The target was a GNAT family N-acetyltransferase from Bacillales, or possibly one domain of it.

Target sequence: MTKSIGTWRVASKKDADTLVEWYRDFEVETGIDRCSTQAQATQQIMKFLDNKEVYVWEVDGAVVSCMKKSRPSKNGITVSFVFTPKAQRGKGYARTLVAEITNELLVEYDFVMLYTDLDNKTSNKIYRTIGYEQIANPVHLVFKKQ

Starting minibinder sequence: SQAAEQLAVAQLLQKKGFTNEDIVEILEMTFPDDPKLMALLEEVKKGGYTGEAFQEFLEKLKKVAEAEAAAAQ

Computed backbone of the complex, before any changes:
């Protein structure tokens, strides 16, 4: 799999305004019945940032994609909030970010899960390319090889 | 049926070499809103994740799947 230009970093409070906007856009695009207000989204993003749960892809100082880790268990963890603004799509940013952070998480966890609906064919293809296997709708899983 | 899907996932994970403890965690994360499944998984935990406890779980889950299939006729 070809790596995109740029690099990842842990998101910090300087990213808050961007991530609040993307969080609300993410809710709209995924079809959530009731989307967050600005205040609700801000509260959630600040909590995620305090816990260092968000990773961003940065190209020439610009933040172009994000993802979140969540819901750790004893042996596994979940990836969520994978988002790239429309203008930055098709450049491999989310694919590369998710691949690299999944590898980092597999150092600590036996498996990584993510949820995406079967109807999201583009995202499902990307995750399959990274090495996730669909085990159920909407669940995808990747694990350490022994 | 839902139990049939759960059984298929459990068997797939066994074939891939997951431990019984990992399979229980994955099933809980995949099907978090199924109280029948949670009850069966608790029996595996109480049995110490042994092969015997897990095999009993698979057999019970298979019976639930068969009952669901019969009810759908």
């Amino acid at each position: 799999m070809t790596k995109s230009i740029g690099t990842w970093r842990v998101a910090s409070k300087k990213d808050a305004d961007t991530l609040v906007e993307w969080y609300r856009d993410f809710e709209v695009e995924t079809g959530i019945d009731r989307c967050s207000t600005q205040a609700q989204a801000t509260q959630q993003i600040m909590k995620f940032l305090d816990n260092k749960e968000v990773y961003v892809w940065e190209v020439d100082g610009a933040v172009v994609s994000c993802m979140k880790k969540s819901r750790p268990s004893k042996n596994g963890i979940t990836v969520s909030f994978v988002f790239t603004p429309k203008a930055q799509r098709g450049k491999g940013y989310a694919r590369t970010l998710v691949a690299e952070i999944t590898n980092e998480l597999l150092v600590e966890y036996d498996f990584v899960m993510l949820y995406t609906d079967l109807d999201n064919k583009t995202s499902n293809k990307i995750y399959r390319t990274i090495g996730y296997e669909q085990i159920a709708n909407p669940v995808h899983l990747v694990f350490k090889k022994q | 049926s839902q139990a049939a899907e759960q059984l298929a996932v459990a068997q797939l994970l066994q074939k891939k070499g997951f431990t019984n403890e990992d399979i229980v965690e994955i099933l809980e994360m995949t099907f978090p809103d199924d109280p029948k499944l949670m009850a069966l998984l608790e029996e595996v935990k109480k049995g110490g994740y042994t092969g015997e406890a897990f095999q009993e779980f698979l057999e019970k889950l298979k019976k639930v799947a068969e009952a669901e299939a019969a009810a759908a006729q």

All structures and outcomes here were computed from predicted complexes, not measured.

## Trial 1: position 29

With M to F at position 29, the predicted complex seemed about as tightly bound as before. This residue in the binder's second helix kept its contact with target M113 and its backbone hydrogen bond to target Y115, while trading packing on F111 for packing on Y115. One hydrophobic contact apparently offset another, and the starting design remained the parent sequence.

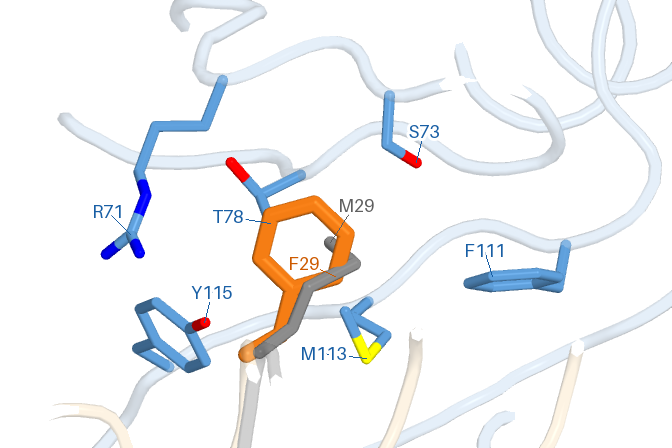
M to F at position 29 near target F111, M113 and Y115, with the old side chain gray, the new one orange and target residues blue. Throughout, dashed lines are the polar contacts of just the one model drawn; the description keeps to bonds found in a majority of the models.

## Trial 2: position 13

In this model, L to F at position 13 left the binder worse at binding the target. The leucine, in the first helix, had only grazed target L141. The mutant could not be placed reliably, so the cause was unclear, and the mutation was dropped.

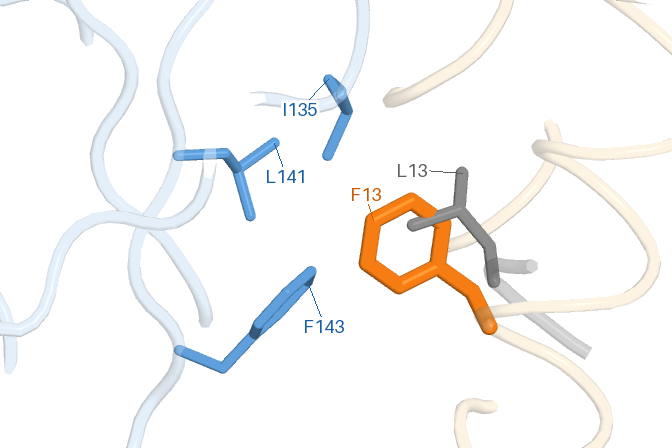
L to F at position 13 near target I135, L141 and F143.

## Trial 3: position 25

Once E to K at position 25 was introduced, the binder was predicted to bind more loosely. The glutamate, in the second helix, had hydrogen-bonded to target S73 and N75, including the N75 backbone. Lysine cannot accept hydrogen bonds and might have been repelled by target K74, though its placement was too uncertain to tell. E25 stayed.

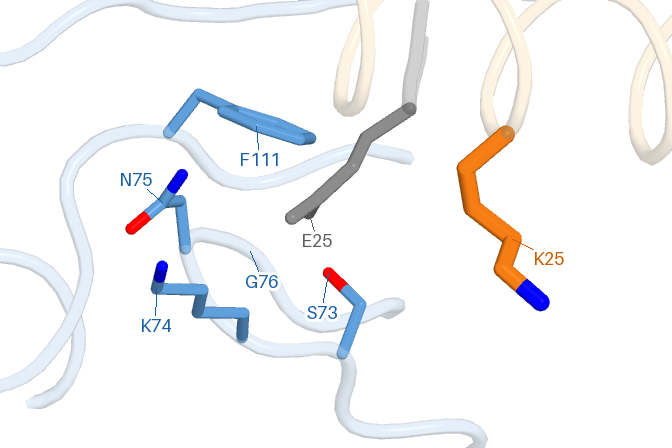
E to K at position 25 near target S73, K74 and N75.

## Trial 4: position 22

With D to S at position 22, the modelled complex seemed far more tightly bound. The aspartate, in the second helix, had hydrogen-bonded to target N75 but sat close to the negative charge of target D110. Serine gave up that bond and packed against target F111, which binder F18 now also reached. Relief of charge repulsion probably outweighed the lost bond. This variant became the parent sequence.

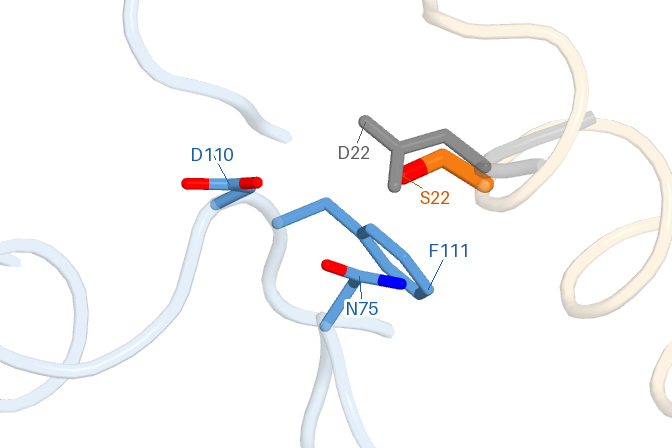
D to S at position 22 near target N75, D110 and F111.

## Trial 5: position 21

E to H at position 21 appeared to weaken binding in the model. The glutamate, in the second helix, had packed against target K74 and formed a salt bridge with it. Histidine only brushed target K74 and N75, and the missing charge pair likely explained the decline. The mutation was discarded.

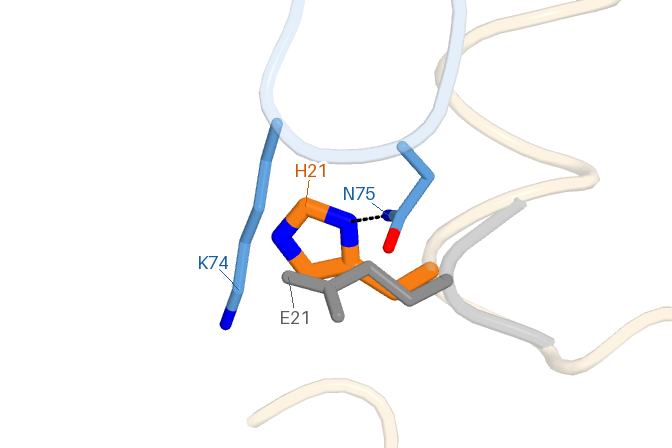
E to H at position 21 near target K74 and N75.

## Trial 6: position 25

After E to H at position 25, the binder was expected to hold the target far more loosely. Histidine kept a hydrogen bond to target N75 but lost those to S73 and the N75 backbone, and binder E21 stopped packing on target K74. The ring apparently could not match a carboxylate's reach across this loop, and E25 was retained.

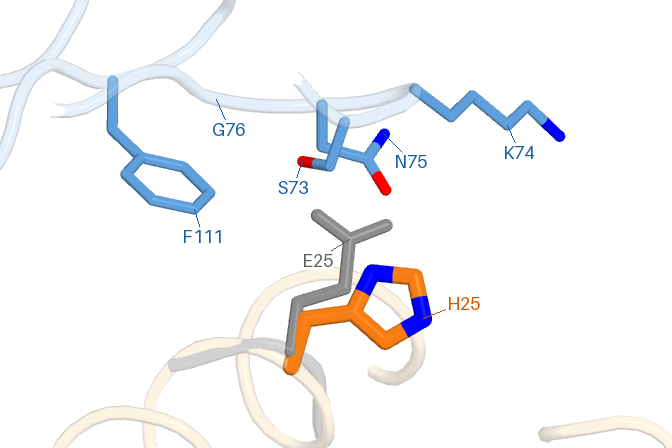
E to H at position 25 near target S73, K74 and N75.

## Trial 7: position 21

With E to L at position 21, the computed complex seemed more loosely bound. Leucine packed on target N75 but could not form the salt bridge with K74. Binder F18 also shifted from target L141 and F143 to V142 and K144. The new packing seemed a poor substitute for the charge pair, so the parent sequence stood.

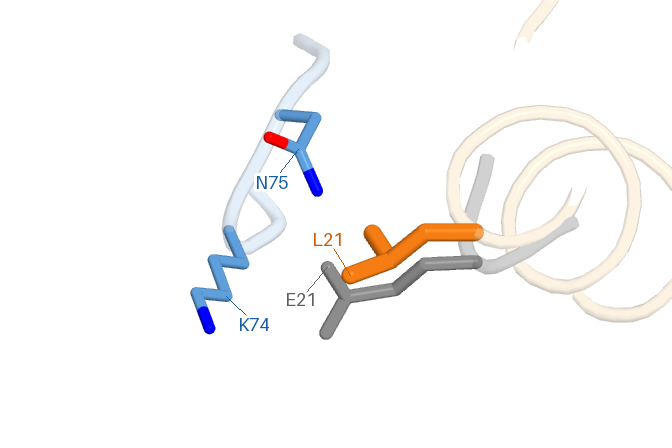
E to L at position 21 near target K74 and N75.

## Trial 8: position 21

In this model, E to R at position 21 made the binder much worse at binding. Arginine made only glancing contact with target K74 and N75. Reversing the charge removed the salt bridge and probably added repulsion from K74. The mutation was not kept.

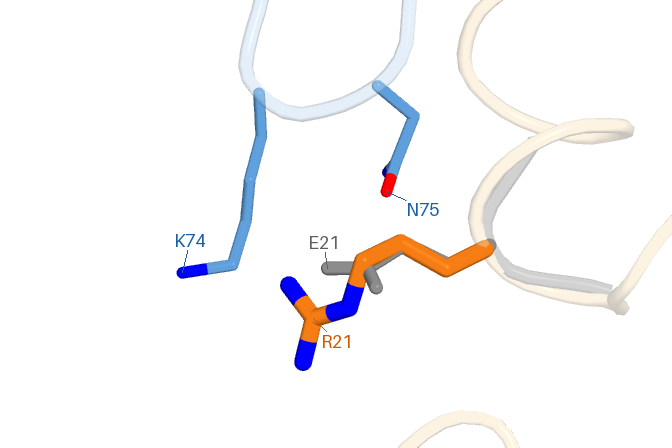
E to R at position 21 near target K74 and N75.

## Trial 9: position 21

Once E to F at position 21 was made, predicted binding was far looser. Like leucine, phenylalanine rested on target N75 and lost the K74 salt bridge, with the same shift of binder F18. The contacts did not explain why it fared so much worse. E21 stayed.

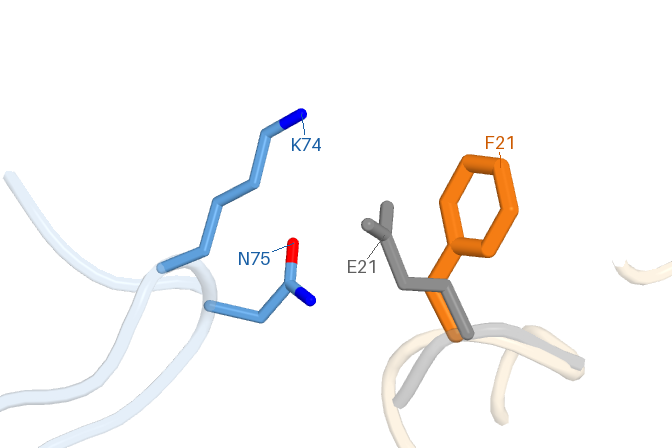
E to F at position 21 near target K74 and N75.

## Trial 10: position 18

With F to K at position 18, the modelled complex seemed about as tightly bound. In the loop between the binder's first two helices, phenylalanine had packed on target F111, L141 and F143, whereas lysine touched only F143. Binder L13 and I26 also picked up that target residue, perhaps compensating. The parent sequence was unchanged.

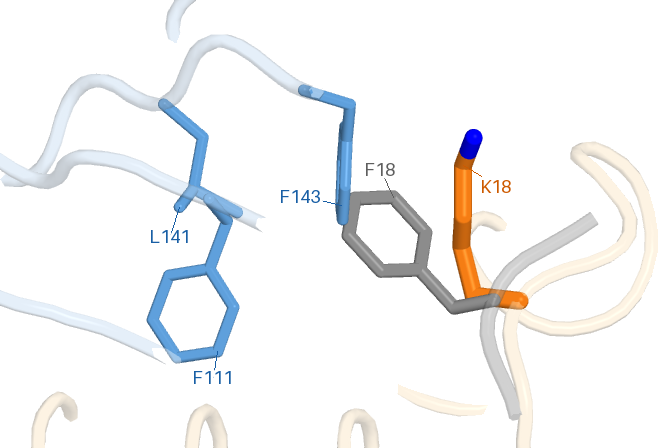
F to K at position 18 near target F111, L141 and F143.

## Trial 11: position 13

L to A at position 13 appeared to leave the binder no better or worse in the model. Leucine had just skimmed target I135 and L141, and alanine made no consistent contact. There was probably little to lose by shrinking this side chain, although enlarging it had hurt. L13 was retained.

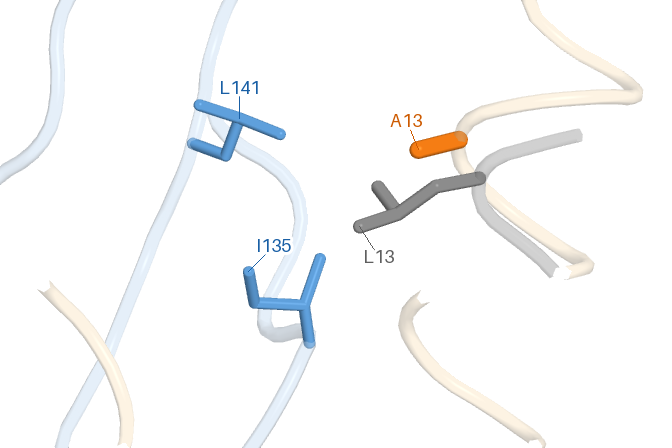
L to A at position 13 near target I135 and L141.

## Trial 12: position 16

After K to R at position 16, the binder was predicted to bind much as before. At this first-helix site, both residues formed a salt bridge with target E133 and packed on target F143. Either long, positive side chain seemed suitable, and K16 stayed.

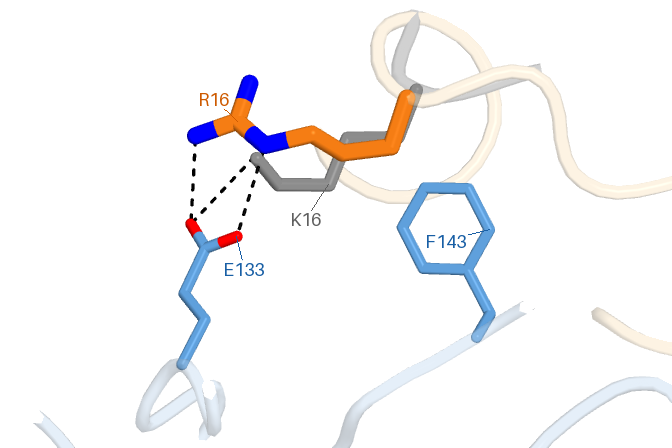
K to R at position 16 near target E133 and F143.

## Trial 13: position 25

With E to L at position 25, the predicted complex seemed far more loosely bound. Leucine packed on target F111 but lost the glutamate's hydrogen bonds to S73 and N75. Binder S22 gained a bond to target N75, which apparently could not make up for them. The mutation was dropped.

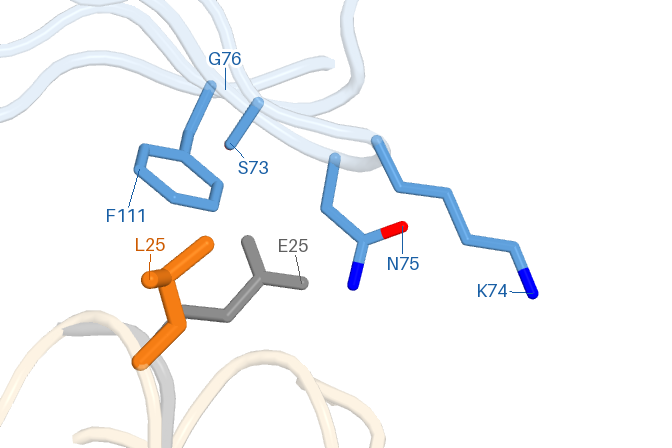
E to L at position 25 near target S73, N75 and F111.

## Trial 14: position 21

In this model, E to I at position 21 left the binder worse at binding. Isoleucine scarcely reached target N75 and, like every earlier replacement here, lacked the K74 salt bridge. That loss likely outweighed a new hydrogen bond from binder E5 to the target N137 backbone. The parent sequence stood.

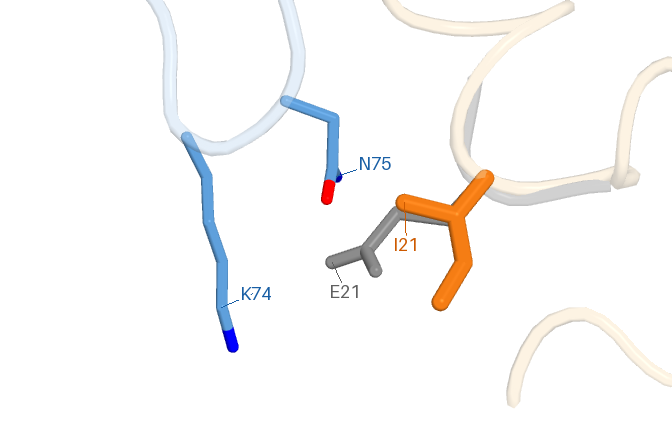
E to I at position 21 near target K74 and N75.

## Trial 15: position 9

Once V to T at position 9 was introduced, the binder was predicted to bind more tightly. The valine, in the first helix, had packed on target I135. Threonine, similar in shape but carrying a hydroxyl, kept that packing and added a hydrogen bond to the I135 backbone, the likeliest source of the gain. Binder E5 also bonded to the target N137 backbone, and binder F18 moved from target L141 and F143 to V142. This variant became the parent sequence.

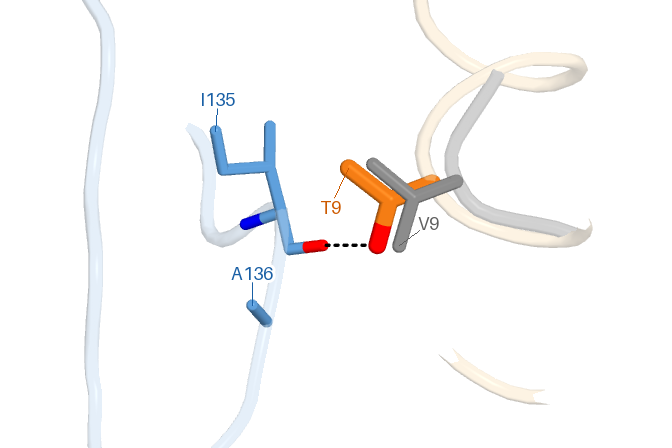
V to T at position 9 near target I135 and A136.

## Trial 16: position 25

With E to I at position 25, the computed complex seemed far more loosely bound. Isoleucine packed on target N75 and F111, and binder S22 again bonded to N75. As with leucine, losing the glutamate's hydrogen bonds was the probable cause, and the mutation was discarded.

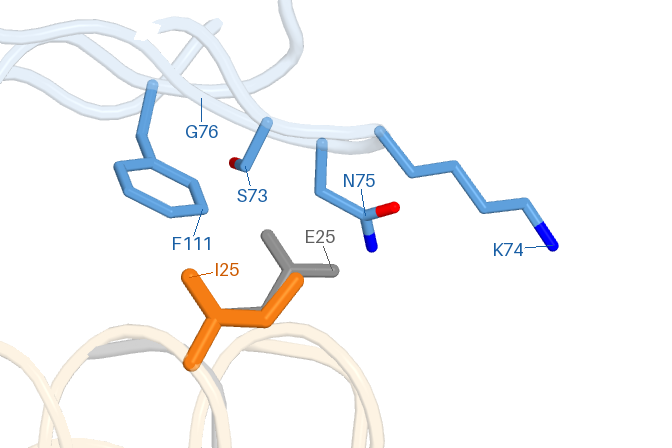
E to I at position 25 near target S73, N75 and F111.

## What the predictions favored

The best design combined D to S at position 22 with V to T at position 9. Its interface was confidently modelled, and it was predicted to bind far better than the starting design.

Final sequence: SQAAEQLATAQLLQKKGFTNESIVEILEMTFPDDPKLMALLEEVKKGGYTGEAFQEFLEKLKKVAEAEAAAAQ

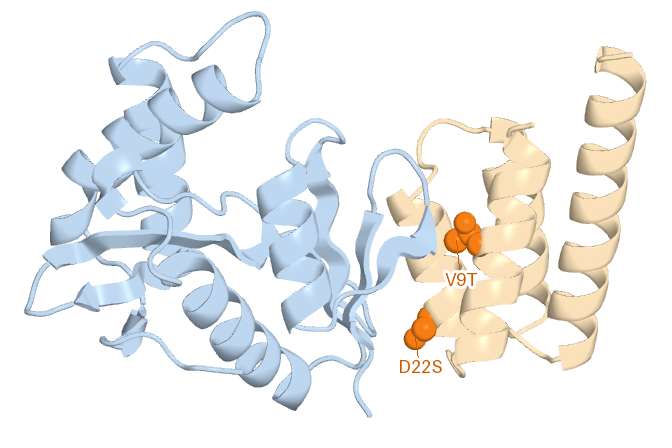
The whole final complex, with the target pale blue, the binder pale orange and the side chains that differ from the start as orange spheres.

Along the target's strands, the predictions favored binder T9, which both packed on I135 and bonded to its backbone. Either lysine or arginine at binder position 16 suited target E133. Binder L12, I26 and M29 supplied hydrophobic packing on target I135, F111 and M113, although positions 12 and 26 were never varied. Binder position 29 tolerated phenylalanine, position 18 lysine and position 13 alanine, but phenylalanine at 13 was disfavored.

The clearest preferences lay at the target loop from S73 to N75. The predictions favored glutamate at binder position 21, to pair with target K74, and at position 25, to hydrogen-bond with target S73 and N75. Every replacement tried at either site, whether hydrophobic, histidine or positively charged, weakened predicted binding. Next door, at binder position 22, they favored a small, neutral serine against target F111 and argued against a negative charge beside target D110.